# Substitutions in a nanobody against an archaeal DNA-binding protein

The target was a DNA-binding protein from Archaea: MERVRLLKTRALNAYERVLDALEAGDYDWAIFLLEQAFQLLIKYILALKLGYFPRVHSISRLLEEAEEVSNEFPDFLARYRNQIAVLEDAYIASRYYPRRYREEDVRDKLEIFKELLELVERHEE

The starting nanobody, numbered sequentially along its chain: QVQLVETGGGLVQPGGSLRLSCTASGFISSYDQVTWYRQAPGKQRELVAVIRIKDGGTNYTDSVRGRFTISRDNTKNMVYLQMNSLKPEDTAVYYCNVDFDPSWGQGTQVTVSS

Folding the sequences together gives this model.
Amino acid sequence: MERVRLLKTRALNAYERVLDALEAGDYDWAIFLLEQAFQLLIKYILALKLGYFPRVHSISRLLEEAEEVSNEFPDFLARYRNQIAVLEDAYIASRYYPRRYREEDVRDKLEIFKELLELVERHEE
Amino acid sequence: QVQLVETGGGLVQPGGSLRLSCTASGFISSYDQVTWYRQAPGKQRELVAVIRIKDGGTNYTDSVRGRFTISRDNTKNMVYLQMNSLKPEDTAVYYCNVDFDPSWGQGTQVTVSS
């Protein structure tokens, strides 16, 4: 249980690093970190409720797997598919295309992360 | 609790190079990512570089891009930060971290002095 809880702590730590990067004007870095925060948070609820998570680097795949926890997770994916696609692309693109993103891109995805956090917290019981 | 050990810091002139090393308890291959942070006196700890262990993907903050290279050697169970073209503003205690874990090592001091 403590090992599973650590996934949430790590997700929130990554989120704090996104805020730091945003304040510094490092928006490509912020998007890269935010993608990782999403992955950790979904892995947390999968580990908590199912006892495992798939070994993939796709937010979409993780959210689809989380259907076993609740249909709200694939519904979340459907609602934010375009924004999630941007995050997933940034995982690859930020290695090759610096200065691609703007402040508004980061802030948009931060709000979506907060919605995911609320969704995850509703399912922690 | 993760135990982290950083080595390789030192005193160097501007334009010089250093290579930092990081070990973590257990196998590096068991983590998703390794990050380097730095903390200058009176400042917050800031991210510098990240490497994803499974696929080797890397990223850097703008202030170090092109000068620093993060790499791994799974055979030696090590992660490195090669720092080239060092500047006085790179002076800091450097820390590694795994998977955004809340645990920290003692860090290694890098001093770039003209």

All structures and changes in binding described here were predicted, not measured.

## D to W at position 99, D to Q at position 101

Given these two substitutions, the mutant was expected to fall far short of the incumbent, the best design so far, in binding the target. In the starting nanobody, both CDR3 aspartates formed salt bridges with target R10. The mutant could not be placed reliably, so neither the lost charges nor the bulky tryptophan could be singled out.

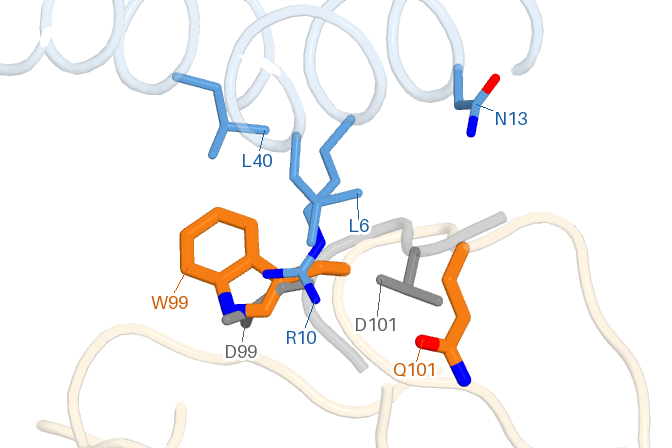
D to W at position 99 and D to Q at position 101 near target R10 and N13, with old side chains gray, new ones orange and target residues blue. Throughout, dashed lines are the polar contacts of just the one model drawn; some don't hold up in repeat predictions, and the text doesn't count them.

## T to M at position 58

With methionine here, the nanobody's hold was predicted to stay about the same. The CDR2 threonine only grazed target R95, and the longer methionine found no lasting partner, so little was at stake.

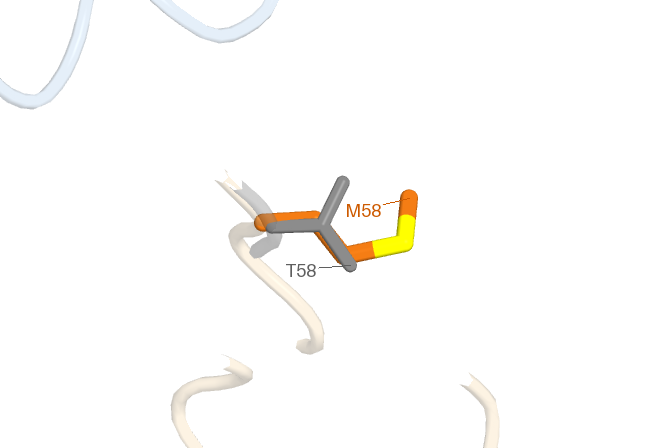
T to M at position 58, with no target residue near enough to show.

## F to V at position 100

The valine mutant, set against the incumbent, was a far weaker predicted binder. Binder F100 had rested against target R10, A14, R17, L33, Q36 and L40. No dependable model of the new complex emerged, but valine was probably too short to span that patch.

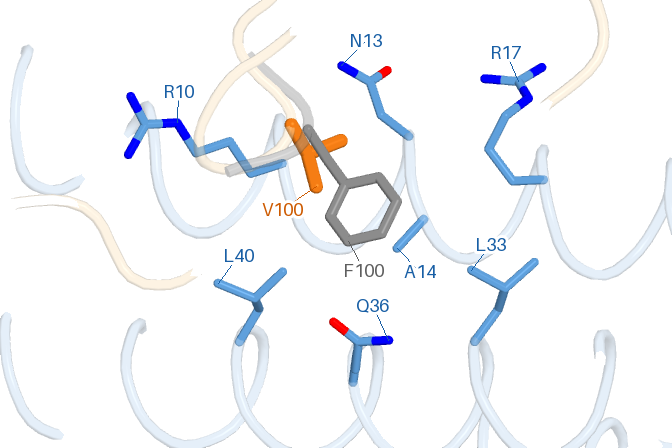
F to V at position 100, overlaid on the incumbent's pose beside target A14, L33 and L40.

## D to S at position 55, D to T at position 99

This pair seemed to leave computed affinity lower. Binder D55 had only brushed target Y91, and serine made no stable contact. T99 kept the backbone hydrogen bond to target R10 and reached target L40, but gave up the R10 salt bridge. Binder R52 also came away from target F32. Either substitution could have contributed.

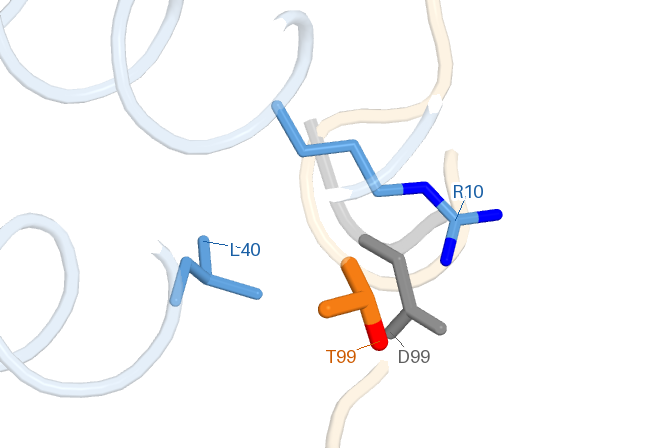
D to T at position 99, with target R10 and L40.

## R to Y at position 52, G to A at position 57

Given both substitutions, the mutant was expected to roughly equal the incumbent in binding. Binder R52 had lain against target F32 and Y91, close to the like charge of target R95. Tyrosine kept F32, leaned on R95 and hydrogen-bonded to target S94, but lost arginine's bond to the Y91 backbone, perhaps an even trade. Position 57 skimmed R95 either way.

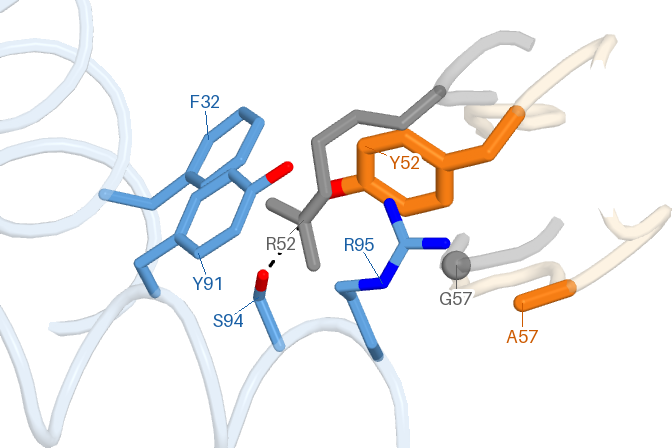
R to Y at position 52 and G to A at position 57, with target F32, Y91, S94 and R95.

## D to S at position 99

With serine in place, the modelled grip held about steady. S99 lost the salt bridge to target R10 while preserving the packing and the backbone hydrogen bond. The charge therefore looked dispensable here, at least with a small polar replacement and binder D101 still nearby.

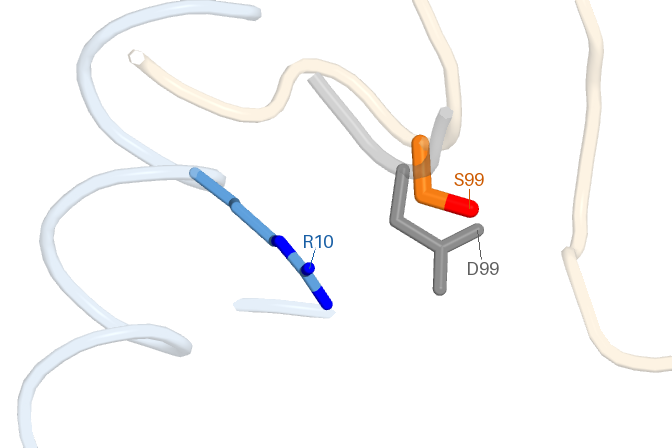
D to S at position 99, beside target R10.

## D to S at position 55, F to R at position 100

Compared with the incumbent, this mutant was predicted to bind far more weakly. It had no trustworthy bound arrangement to inspect. Since binder D55 had scarcely met target Y91, the likelier culprit was the new arginine, which brought positive charge to a greasy patch flanked by target R10 and R17.

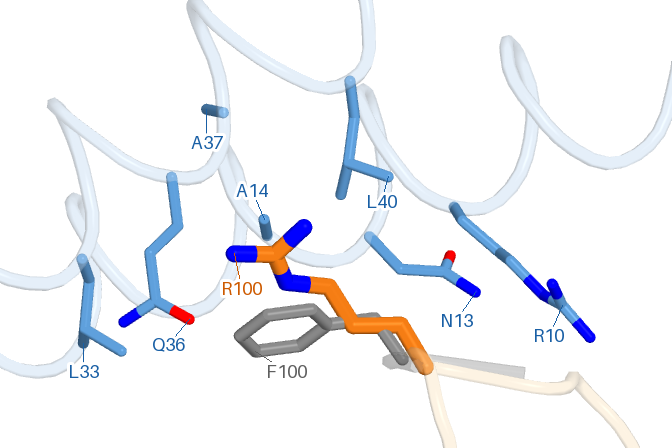
F to R at position 100, overlaid on the incumbent's pose near target R10, L33 and L40.

## R to K at position 52

Lysine appeared to leave predicted affinity about where it was. It stayed against target F32 and exchanged arginine's contacts with target Y91 for a salt bridge to target E35. The gain and loss may have cancelled.

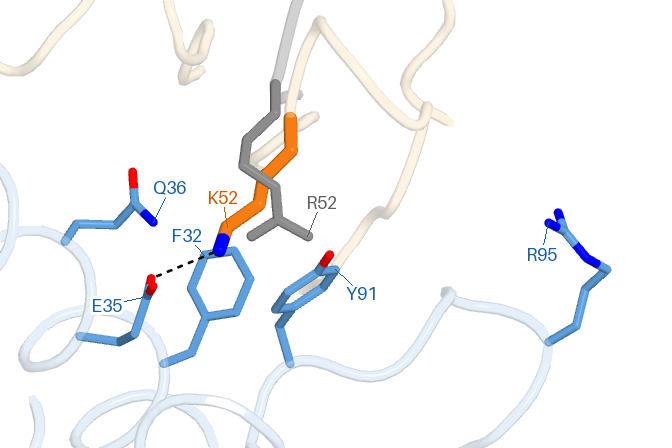
R to K at position 52, with target F32, E35 and Y91.

## V to F at position 98

Given phenylalanine here, the mutant was expected to bind about as well as the incumbent. Binder V98 hardly reached target R10, and the larger ring made no consistent contact, so its extra surface apparently went unused. Binder R52 lost its packing with target F32 at no evident cost.

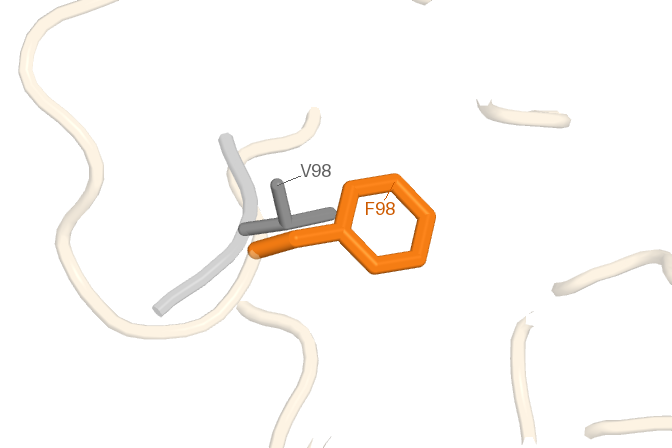
V to F at position 98, with no target residue within drawing range.

## N to F at position 59, F to N at position 100

With both substitutions present, the hold was predicted to loosen. Binder F59 still lay against target W29 and F32 but lacked asparagine's hydrogen bond to target S94. Binder N100 kept the backbone bond to target N13, yet packed only against target A14. A short polar side chain plausibly covered that patch poorly, though its effect was not isolated.

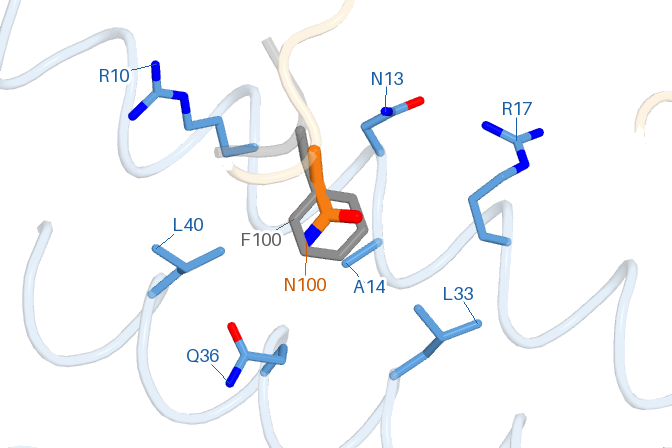
F to N at position 100, with target N13, A14, L33 and L40.

## R to F at position 52, T to Q at position 58

This mutant, set against the incumbent, was a stronger predicted binder, and both substitutions were carried forward. Binder F52 settled against target F32 and R95, replacing a repulsive charge with a ring suited to both aromatic and arginine neighbors. Q58 lightly touched target S94 and R95.

Elsewhere, binder N59 gained a hydrogen bond to the S94 backbone, and binder D62 switched its salt bridge from target R99 to R100. The ring looked the likelier contributor, but neither substitution was tried alone.

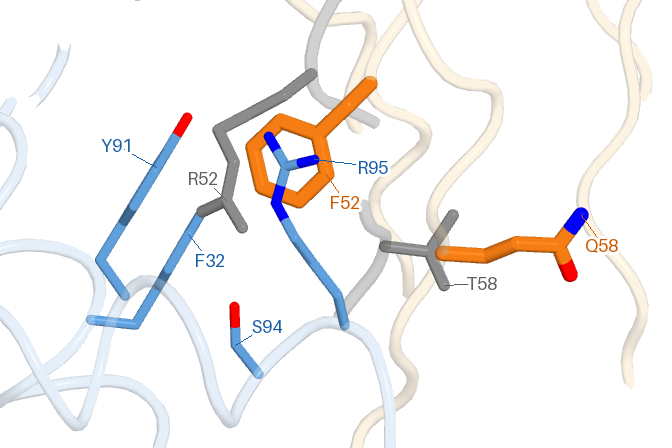
R to F at position 52 and T to Q at position 58, with target F32, Y91, S94 and R95.

## F to R at position 52, D to T at position 99

These substitutions seemed to leave computed affinity far below the new incumbent's. The nanobody shifted, with R52 meeting target F32, Y91 and E35, while binder N59 and D62 lost their newly gained contacts. T99 packed and made a backbone hydrogen bond with target R10, which D99 only grazed in this incumbent. Losing the ring may have unsettled the fit, although threonine could share the blame.

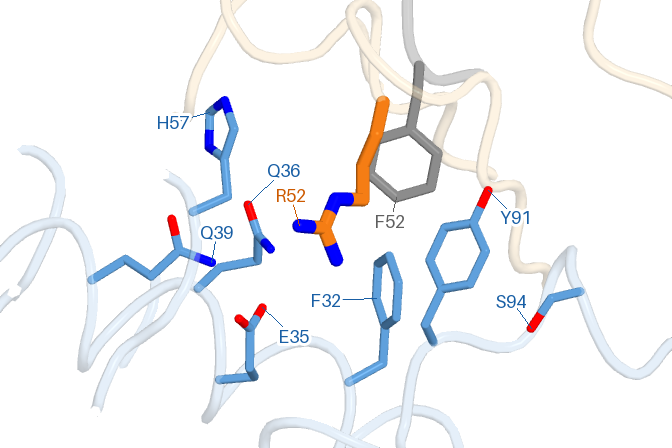
F to R at position 52, with target F32, E35 and Y91.

## D to L at position 99

Given leucine here, the mutant was expected to bind far less well than the incumbent. L99 made more contact with target R10 than aspartate had, so local contacts did not explain the drop. Farther away, binder Y37 parted from target R17, and binder D62 from target R100. Since serine had been tolerated earlier, a larger nonpolar group may have disturbed how the nanobody sat.

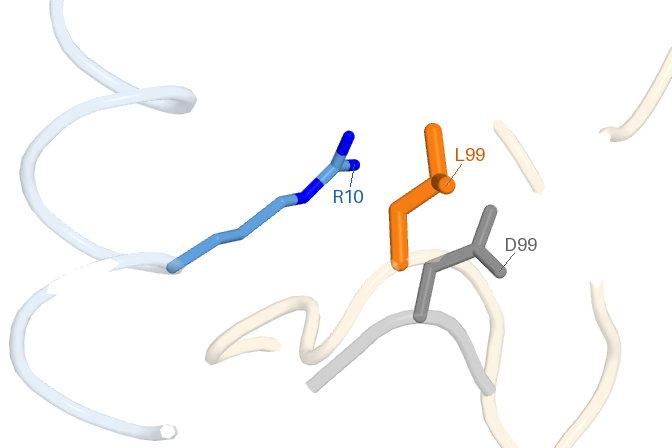
D to L at position 99, beside target R10.

## V to A at position 50

With alanine at this CDR2 position, the modelled hold loosened. Both residues touched target W29, but alanine offered the broad ring less surface, which may have mattered. Binder N59 also lost its packing against target S94.

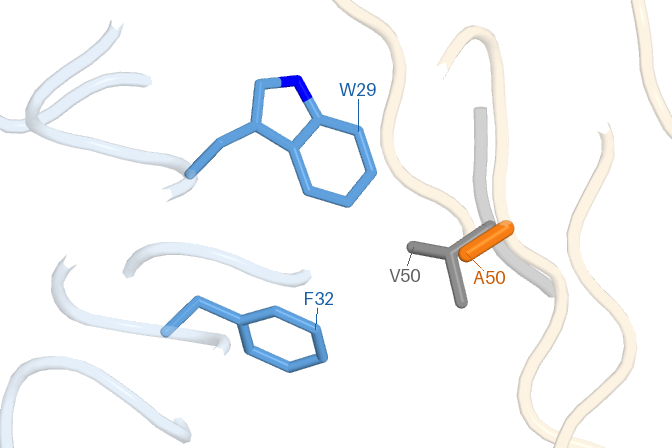
V to A at position 50, with target W29 and F32.

## F to M at position 100

The methionine mutant was a stronger predicted binder than the incumbent and took its place. Binder F100 had contacted target R10, A14, L33 and Q36. M100 kept A14, L33 and the backbone bond to target N13, let go of R10 and Q36, and reached target L40. Unlike valine, asparagine or arginine, methionine is both long and nonpolar, and its flexibility may have fitted the patch better than a rigid ring.

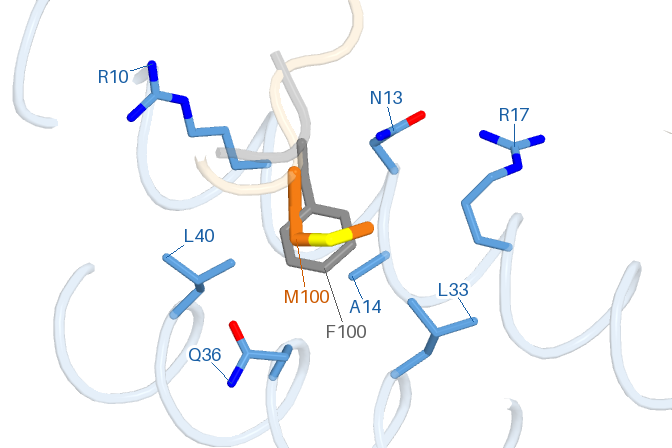
F to M at position 100, with target N13, A14, L33 and L40.

## V to W at position 50, D to R at position 101

Together, these appeared to leave predicted affinity far lower. Binder R101 put a positive charge beside target R10, where aspartate had formed a salt bridge. W50 still met target W29, but surrounding contacts rearranged, and binder Q33 lost its hydrogen bond to target Q36. Repulsion and crowding were both plausible causes.

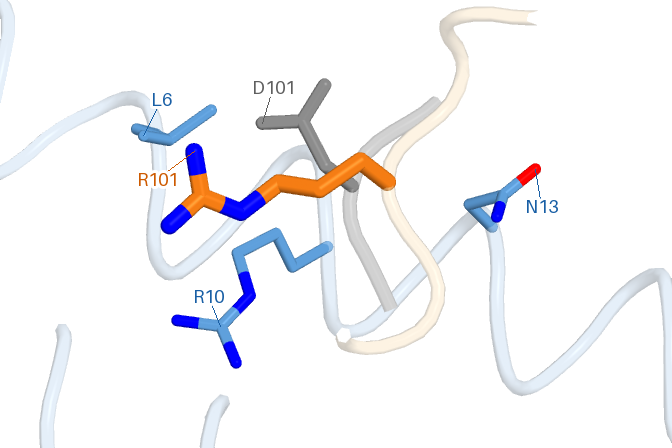
D to R at position 101, with target L6, R10 and N13.

## Q to L at position 33

Given leucine at this CDR1 position, the mutant was expected to surpass the incumbent in binding, and it was kept. Glutamine's hydrogen bond to target Q36 gave way to packing against the same residue, and binder T61 gained a hydrogen bond to target W29. Polar groups must shed water to pair up, so nonpolar contact may have been the better bargain.

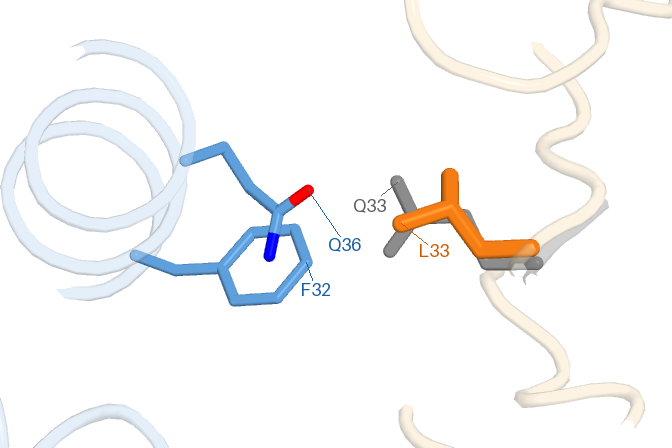
Q to L at position 33, with target F32 and Q36.

## V to T at position 50

With threonine present, the hold was predicted to loosen sharply. T50 touched target W29 as valine had, while binder P102 lost contact with target N13. Threonine resembles valine in shape, which suggested a penalty for placing a hydroxyl against the aromatic surface. The contacts alone did not account for so large a drop.

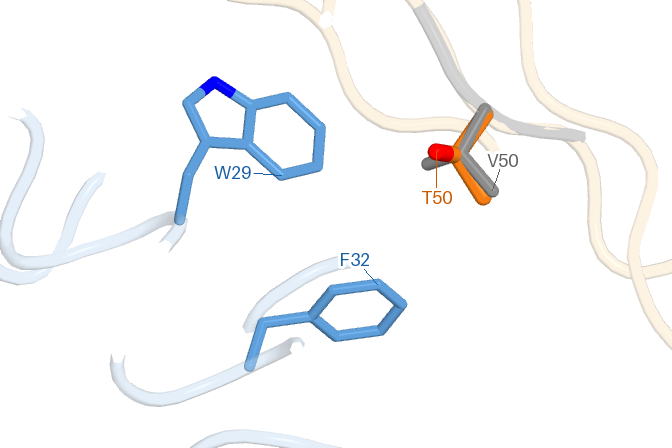
V to T at position 50, with target W29 and F32.

## D to K at position 55

The lysine mutant, set against the incumbent, was a roughly equivalent binder in prediction and was not adopted. By now binder D55 formed a salt bridge with target R95, whereas lysine rested against target Y91. That alternative contact may have offset the charge reversal.

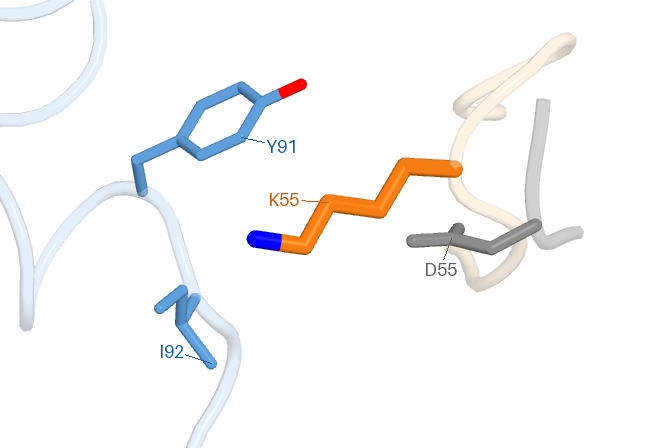
D to K at position 55, with the incumbent overlaid on the new pose near target Y91 and I92.

## The final design

The best design overall carried Q to L at position 33, R to F at position 52, T to Q at position 58 and F to M at position 100. It was predicted to bind far better than the starting nanobody, with a confidently modelled interface.

Its sequence: QVQLVETGGGLVQPGGSLRLSCTASGFISSYDLVTWYRQAPGKQRELVAVIFIKDGGQNYTDSVRGRFTISRDNTKNMVYLQMNSLKPEDTAVYYCNVDMDPSWGQGTQVTVSS

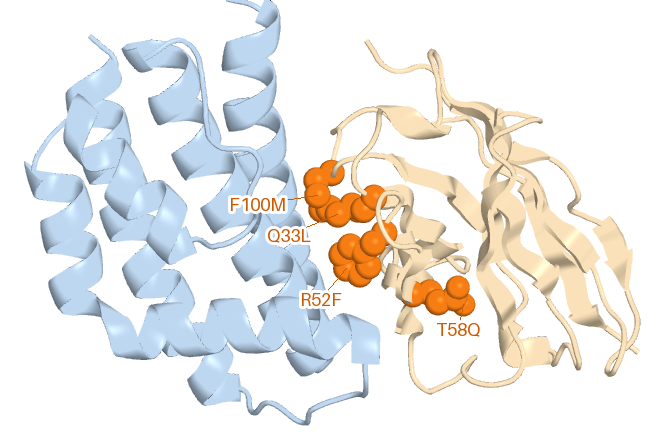
The final complex, with the target pale blue, the nanobody pale orange and the substituted side chains as orange spheres.

## What this target wants from a binder

In CDR3, the predictions favored a long nonpolar side chain at position 100, covering target A14, L33 and L40. Methionine did best, followed by phenylalanine, while mutants with short, polar or charged residues there fared worse. Beside target R10, they supported keeping binder D101, although it was only ever changed alongside another residue. Position 99 accepted aspartate or serine, and every mutant with threonine, leucine or tryptophan there lost ground.

Around the target's aromatic residues, the predictions favored well-fitted nonpolar surface: binder V50 against target W29, and binder F52, introduced together with Q58, against target F32, Y91 and R95. Leucine at binder position 33 was likewise preferred to glutamine against target Q36. Binder N59 and framework residues Y37, L47, T61 and D62 supplied further contacts.

The substitutions to avoid, by these predictions, were those that shrank position 50 or made it polar, shortened position 100, or, less certainly, brought positive charge close to target R10. Adding nonpolar bulk at the fringe, at binder positions 58 and 98, made little difference.